# Reading a nanobody interface with SdhE, one mutation at a time

The starting design is a nanobody (VHH) modelled against the bacterial FAD assembly factor SdhE.

Target sequence: MDNDQDLDVIRKRLIYRAWHRGTREMDMLIGNFAKSYVPHFNTNELSEFENILNIPDQDLYDWYSGRKQIPENQSGHVMKKFLKHRFSA

Starting nanobody: QVQLVESGGGLVQAGGSLRLSCAASGYTSSIEVLGWFRQAPGKEREGVAAMRTRDGVALYADSVKGRFTISRDKGKNTVYLQMDSLKPEDTATYYCAADTGELIGSWFDHWGQGTQVTVSS

The predicted pose of the binder on its target:
């Protein structure tokens, strides 16, 4: 299949992965975030987002809630946007 | 098309309970998320609770966790918001909302007209 068309194929795939990532509250937040932001991500942002999808829910929730400080090596541009994201329309 | 109609609002004393209902009609099989929002006079609309229809996973605003419960009739197109331990700050117009996935960049693309909840002190 043709994989070299454009970033939109990658964007759609990552939105799908985020929305079907799991069955926890954090997965709903990530899915909502992806539908809102991923359509506008460039290549670097898409790569960072794919890595975020692999982080265990407990770690994401601890950082999101402020229960733990985010490590410097996880503090990229997309992660910062996600941690400020709130349930919204 | 999806249409949403809320009911169950009213006047209640602080500490009391209300149950809101939202009946969905139209192409309801396309609905991926059902949710509740509220707006008090002079304030921005805020999310209250949402439920993903495929598995029932729920999301709540911090201000209502432990007091409000979103639920849905099995096999039905009705979603409920059980509101317990009500406070005057819960006073708002409550809106039912649905996301069908049709709009890119928007989570909820269909909205009801709202039902008023007033909590007296």
């Amino acid at each position: 299949m043709d994989n070299d068309q454009d970033l939109d194929v990658i964007r759609k795939r990552l939105i799908y992965r985020a929305w079907h990532r799991g069955t926890r509250e954090m997965d709903m937040l990530i899915g909502n975030f992806a539908k809102s932001y991923v359509p506008h991500f460039n290549t670097n942002e898409l790569s960072e987002f794919e890595n975020i999808l692999n982080i265990p829910d407990q770690d994401l929730y601890d950082w999101y809630s402020g229960r733990k400080q985010i490590p410097e090596n996880q503090s990229g541009h997309v992660m910062k946007k996600f941690l400020k994201h709130r349930f919204s329309a | 098309q999806v249409q949403l109609v809320e009911s169950g609002g009213g006047l209640v004393q602080a500490g009391g309970s209300l149950r809101l209902s939202c009946a969905a009609s139209g192409y309801t099989s396309s609905i991926e998320v059902l949710g509740w929002f509220r707006q008090a006079p002079g304030k921005e609309r805020e999310g209250v609770a949402a439920m993903r229809t495929r598995d029932g996973v729920a999301l709540y605003a911090d201000s209502v966790k432990g007091r409000f419960t979103i639920s849905r009739d099995k096999g039905k197109n009705t979603v409920y918001l059980q509101m317990d331990s009500l406070k005057p700050e819960d006073t708002a117009t409550y809106y039912c909302a649905a996301d069908t996935g049709e709009l890119i960049g928007s989570w909820f693309d269909h909205w009801g007209q709202g039902t008023q909840v007033t909590v007296s002190s």

Residues are numbered sequentially along each chain, not by an antibody scheme. Every structure and every effect on binding described here is computed, not measured.

The nanobody sits across a mostly helical surface. In CDR1, V33 rests on target W19 and E32 forms a salt bridge with target K35. CDR2 covers the stretch from target W19 to L29, while CDR3 reaches target N32, K35 and P39. The framework also takes part: F37 and W111 lie against the target's C-terminal tail, F87 to A89, and K65 pairs with target E25. Each mutation is made on the best design so far and compared with it.

## The loops facing target W19, M28 and K35

The first mutation is G to L at position 105, in CDR3, and the design scores below the start. The glycine backbone hydrogen bonds to the backbone of target K35. With leucine, the model cannot place the nanobody reliably, so the new contacts are unknown. The loop may need glycine's flexibility or small size here.

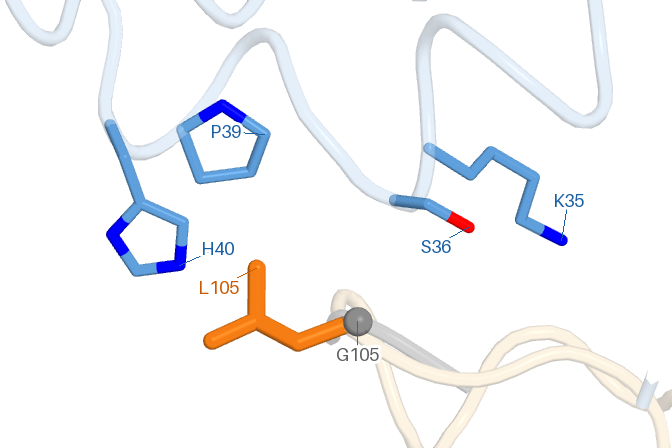
G to L at position 105, overlaid on the earlier pose, with the old residue in gray, the new one in orange and target K35, S36, P39 and H40 in blue. In every panel, a dashed line is a polar contact in that particular model; the text follows the consensus of the predictions, so the two can differ.

R to I at position 54, in CDR2, is expected to reduce affinity. Arginine donates a hydrogen bond to the backbone of target W19, which an isoleucine side chain cannot do. That loss is a plausible cause, though the mutant has no dependable pose to check it against.

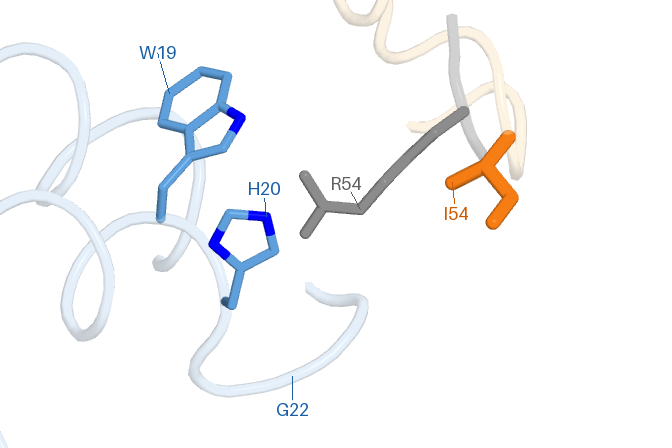
R to I at position 54, with target W19, H20 and G22.

With E to R at position 32, in CDR1, the nanobody is less likely to bind, by the model. The mutation puts a positive charge where glutamate pairs with the positive target K35. Repulsion is a reasonable guess, but the mutant's placement is too uncertain to show it.

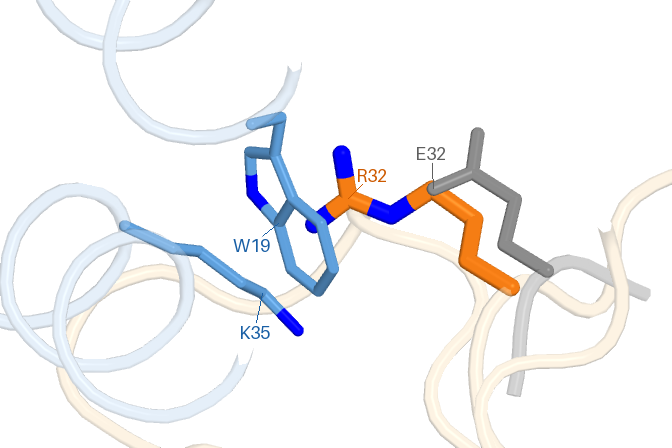
E to R at position 32, beside target W19 and K35.

Changing V to F at position 57, in CDR2, is expected to hurt. Valine fits against target T23, R24 and M28, where a loop runs into a helix. No clear binding arrangement emerges with phenylalanine, whose ring may be too bulky for this spot.

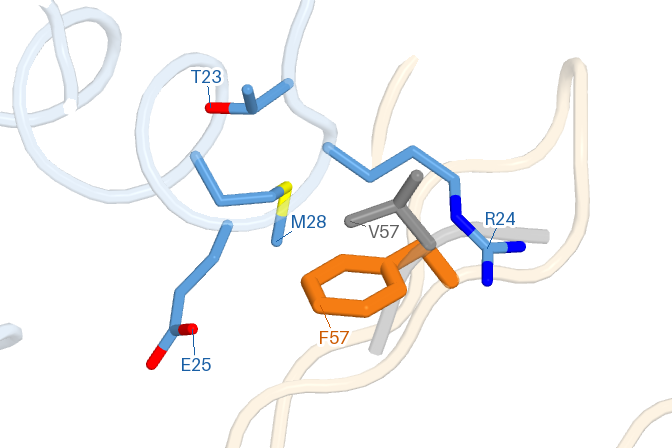
V to F at position 57, near target T23, R24, E25 and M28.

W to H at position 107, in CDR3, gives what is expected to be a weaker binder. Tryptophan spreads over target W19, M28, N32 and F87. The smaller histidine ring may give up that surface without gaining anything in return, although its pose is unresolved. The start remains the best design so far.

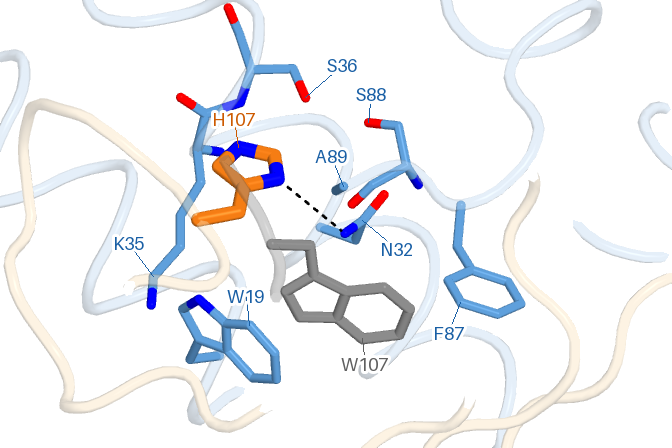
W to H at position 107, among target W19, N32, K35, S36 and F87 to A89.

## CDR3 along the target helices

I to Y at position 104 is expected to enhance affinity. Isoleucine packs against target P39, and tyrosine keeps that contact while extending to target K12 and I15 on the N-terminal helix. Binder W107 also gains contact with target K35. The longer aromatic side chain probably helps by spanning neighbouring helices. This mutation is carried forward.

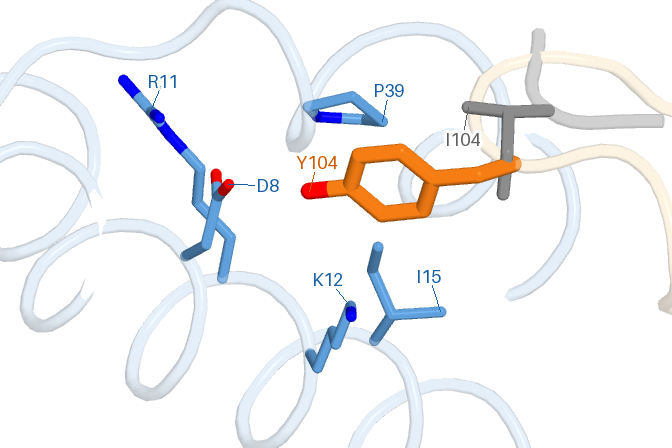
I to Y at position 104, with target D8, R11, K12, I15 and P39.

Next comes W to N at position 107, which scores above the best design so far. Tryptophan's packing against target W19, M28 and F87 disappears. Asparagine instead hydrogen bonds to the backbone and side chain of target N32 and to target S36, while staying against target K35 and A89. Elsewhere, binder Y104 gains a hydrogen bond to target D8.

A small amide can both donate and accept hydrogen bonds, and it seems to match this polar patch. Histidine is polar too and scores below tryptophan, so geometry probably matters as well as polarity. N107 is kept alongside Y104.

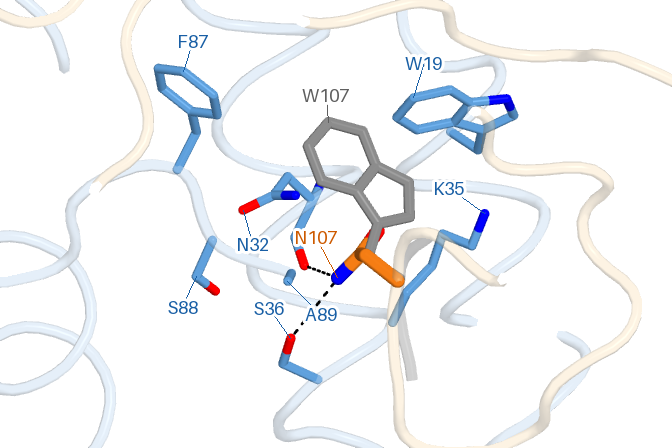
W to N at position 107, among target W19, N32, K35, S36 and F87 to A89.

## The patch around target M28 and the CDR3 backbone

L to F at position 59, in CDR2, scores about level with the best design so far. Both side chains lie against target E25, M28, L29 and F87, although binder Y104 loses contact with target I15 in the mutant. This largely hydrophobic patch appears to accept either shape. Leucine stays.

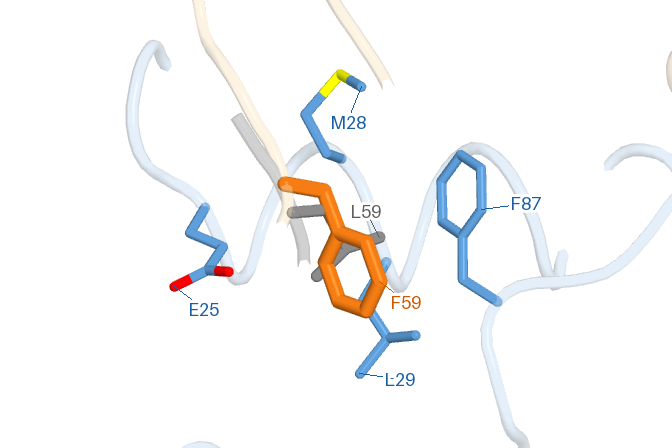
L to F at position 59, against target E25, M28, L29 and F87.

After S to G at position 106, in CDR3, the design is more likely to bind, by the model. Serine only grazes target K35, whereas the glycine backbone hydrogen bonds to it. Glycine allows backbone angles that are difficult for other residues, which may let the loop settle around the lysine. The salt bridge from binder E32 to target K35 is lost, so that pairing seems dispensable in this setting. G106 joins the retained mutations.

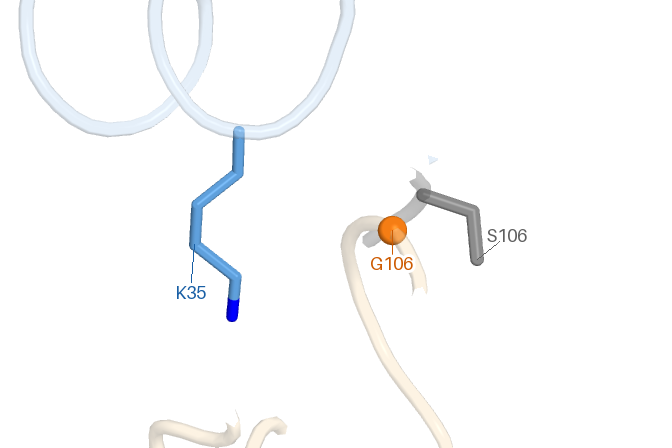
S to G at position 106, next to target K35.

A to K at position 58, in CDR2, is expected to hurt and is not kept. Alanine and lysine alike make only glancing contact with target E25 and M28, and no salt bridge forms despite the nearby negative charge. The contacts do not explain the decline.

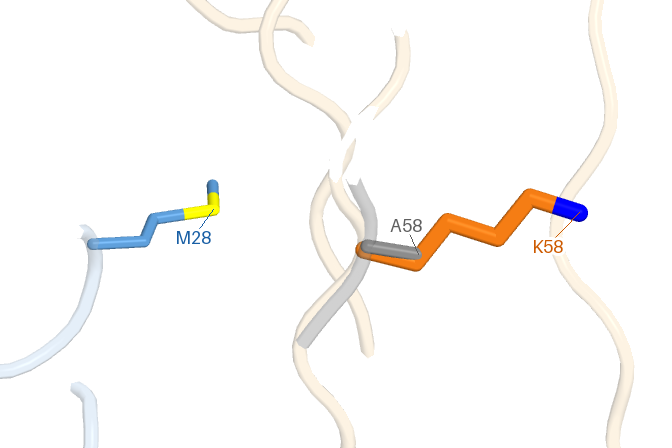
A to K at position 58, with target M28.

The design with A to I at position 50, also in CDR2, scores below the best so far. Alanine touches target F87, and isoleucine adds target M28. However, binder F37 loses target F87, binder R52 loses its hydrogen bond to the backbone of target G22, and binder K65 loses its salt bridge with target E25. The extra bulk appears to displace its neighbours, and alanine stays.

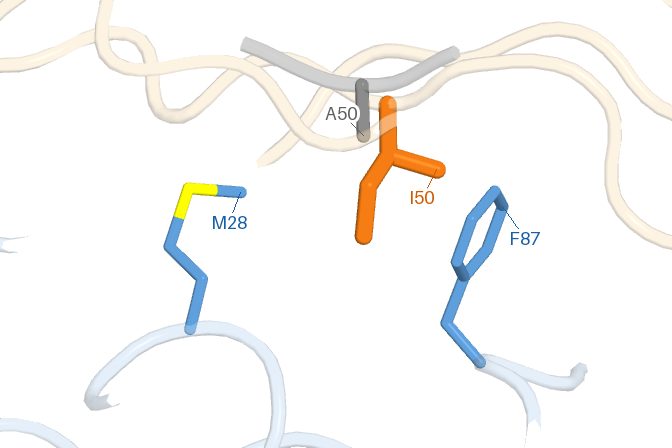
A to I at position 50, near target M28 and F87.

## CDR3 from the target's tail to its N-terminal helix

F to W at position 108 is expected to reduce affinity sharply. Both rings rest on target A89, and tryptophan adds a hydrogen bond to the backbone of target S88, while binder N107 loses contact with target A89. The larger ring may crowd this corner, but these modest changes do not account for so large a drop. Phenylalanine is retained.

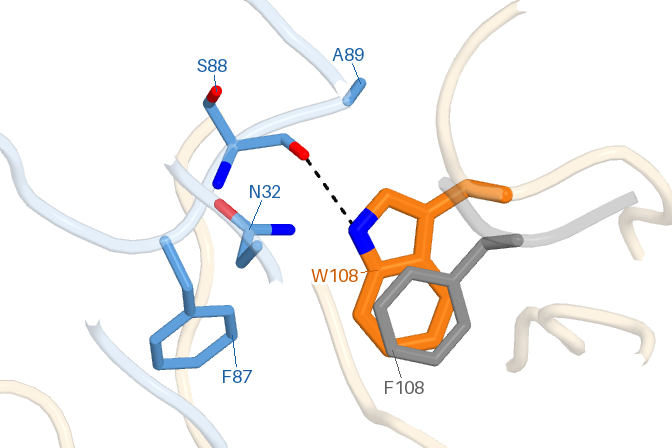
F to W at position 108, with target N32, F87, S88 and A89.

With D to E at position 99, the design scores far below the best so far. Both acids form a salt bridge with target K35, but glutamate loses aspartate's packing against target W19. Binder Y104 also comes away from target K12 and I15, and binder V57 from target R24. New contacts, from binder L103 to target K12 and from binder N107 to the backbone of target S88, do not compensate. One extra methylene seems enough to shift the loop, and aspartate stays.

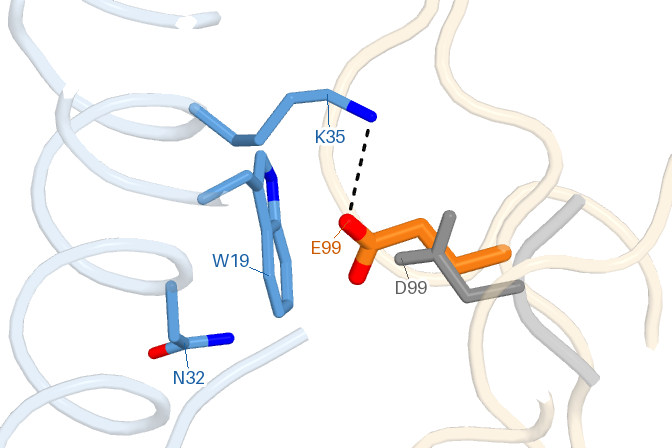
D to E at position 99, beside target W19, N32 and K35.

L to P at position 103 is expected to make a much weaker binder, and is set aside. Leucine covers target I15 and Y16, while proline reaches only I15. Proline also restricts the backbone and lacks an amide hydrogen, so the cost may combine lost packing with a strained loop.

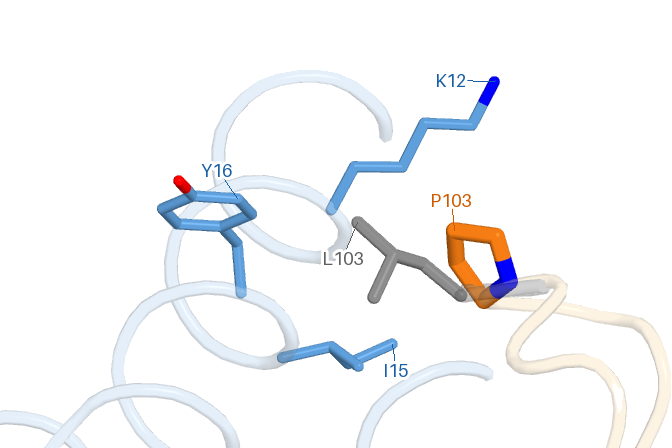
L to P at position 103, near target K12, I15 and Y16.

## Polar contacts across CDR2 and CDR3

By the model, R to A at position 54 makes binding far less likely. In the best design so far, this arginine only brushes target W19, H20 and G22, and alanine makes no lasting contact. Nearby, binder R52 trades its hydrogen bond to the backbone of target G22 for a salt bridge with target D27. Since isoleucine also scores below arginine, R54 may help position CDR2 in a way its light contacts do not reveal. It is retained.

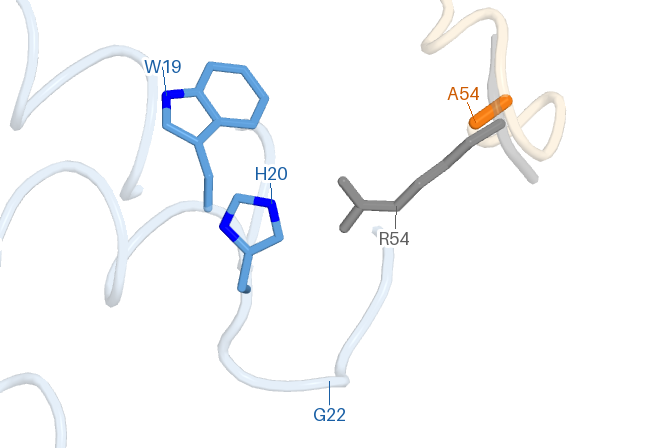
R to A at position 54, with target W19, H20 and G22.

Y to F at position 104 is expected to reduce affinity. Both rings pack against target D8, R11, K12, I15 and P39, but phenylalanine lacks the hydroxyl that hydrogen bonds to D8. Although binder L103 gains contact with target K12, the comparison suggests that the hydroxyl adds value beyond the ring. Tyrosine stays.

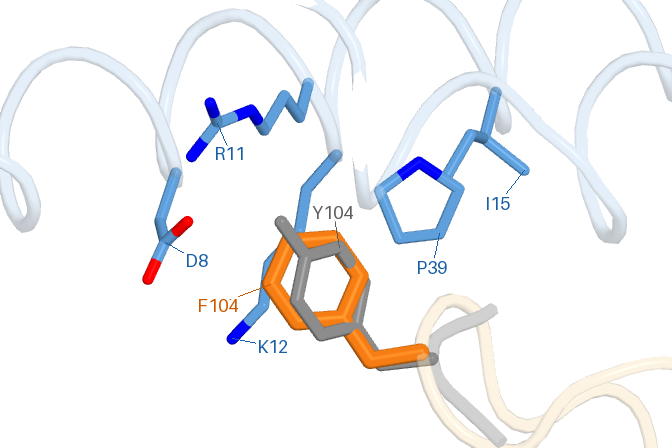
Y to F at position 104, among target D8, R11, K12, I15 and P39.

Mutating D to S at position 99 is expected to hurt badly. Serine loses the salt bridge with target K35 and hardly reaches target W19. The backbone of binder T100 picks up target K35, and binder L103 meets target D8 and R11, but binder V57 and Y104 lose the same contacts as with glutamate. Together, the two replacements suggest that both charge and length matter, and D99 remains.

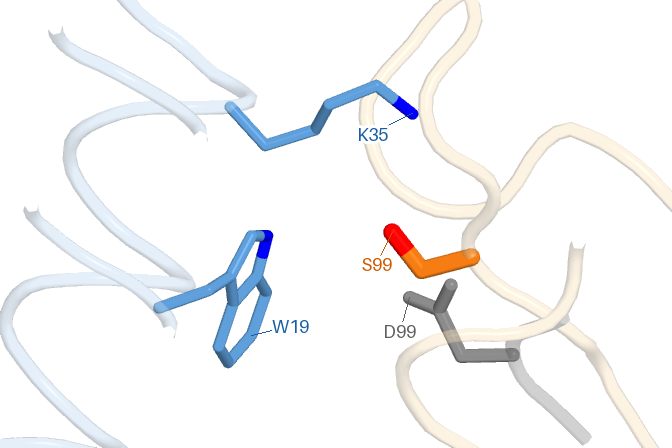
D to S at position 99, beside target W19 and K35.

N to W at position 107 restores the starting residue, and the design scores far below the best so far. Tryptophan packs broadly against target W19, N32, K35 and the tail, but the hydrogen bonds to target N32 and S36 vanish. Binder L103 gains target D8, K12 and P39, while binder Y104 loses target K12 and I15. This supports the inference that asparagine both matches the polar patch and helps seat the loop.

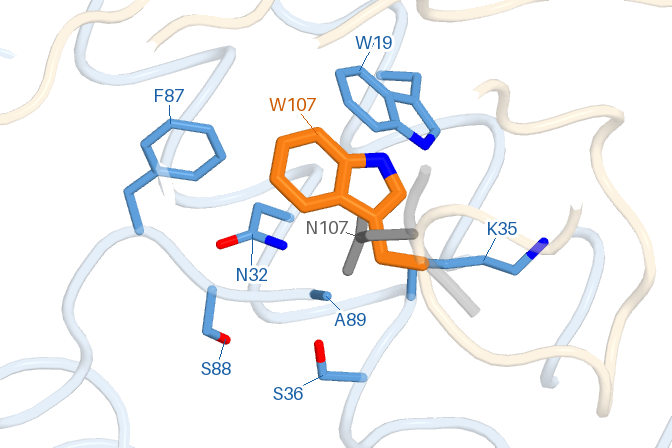
N to W at position 107, among target W19, N32, K35, S36 and F87 to A89.

## The whole interface

The best design overall combines I to Y at position 104, S to G at position 106 and W to N at position 107. It scores far above the start, and its interface is predicted with moderate confidence.

Final nanobody: QVQLVESGGGLVQAGGSLRLSCAASGYTSSIEVLGWFRQAPGKEREGVAAMRTRDGVALYADSVKGRFTISRDKGKNTVYLQMDSLKPEDTATYYCAADTGELYGGNFDHWGQGTQVTVSS

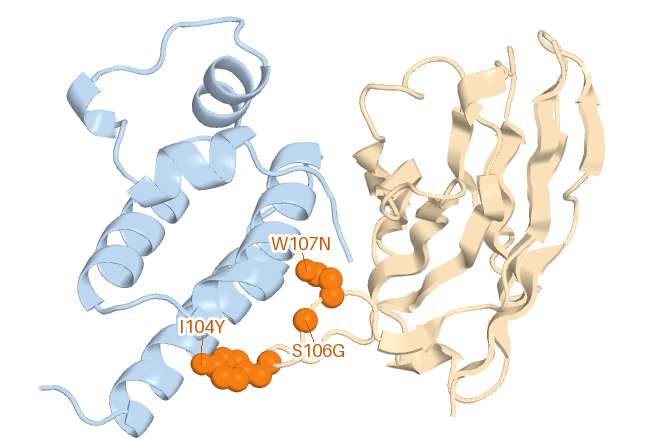
The final complex, with SdhE in pale blue, the nanobody in pale orange and the side chains that differ from the start as orange spheres.

Against SdhE, the predictions favor a CDR3 that surrounds target K35 with polar partners: a short acid at binder position 99 and backbone hydrogen bonds from binder E102 and G106, with glycine also preferred at 105. They favor asparagine at 107 for target N32 and S36, leucine at 103 for target I15 and Y16, and tyrosine at 104, whose ring spans the helices while its hydroxyl reaches target D8.

Around target M28 and the tail, the predictions favor hydrophobic side chains of the existing size: binder A50, V57 and F108, with either leucine or phenylalanine at 59. They also favor keeping binder R54, despite its light contact. They disfavor extra bulk at 50, 57, 105 and 108, a positive residue at 32 or 58, proline at 103, tryptophan or histidine at 107, and a longer or uncharged replacement at 99. In these models, a new contact is no guarantee of improvement, so each one needs weighing against what the rest of the interface gives up.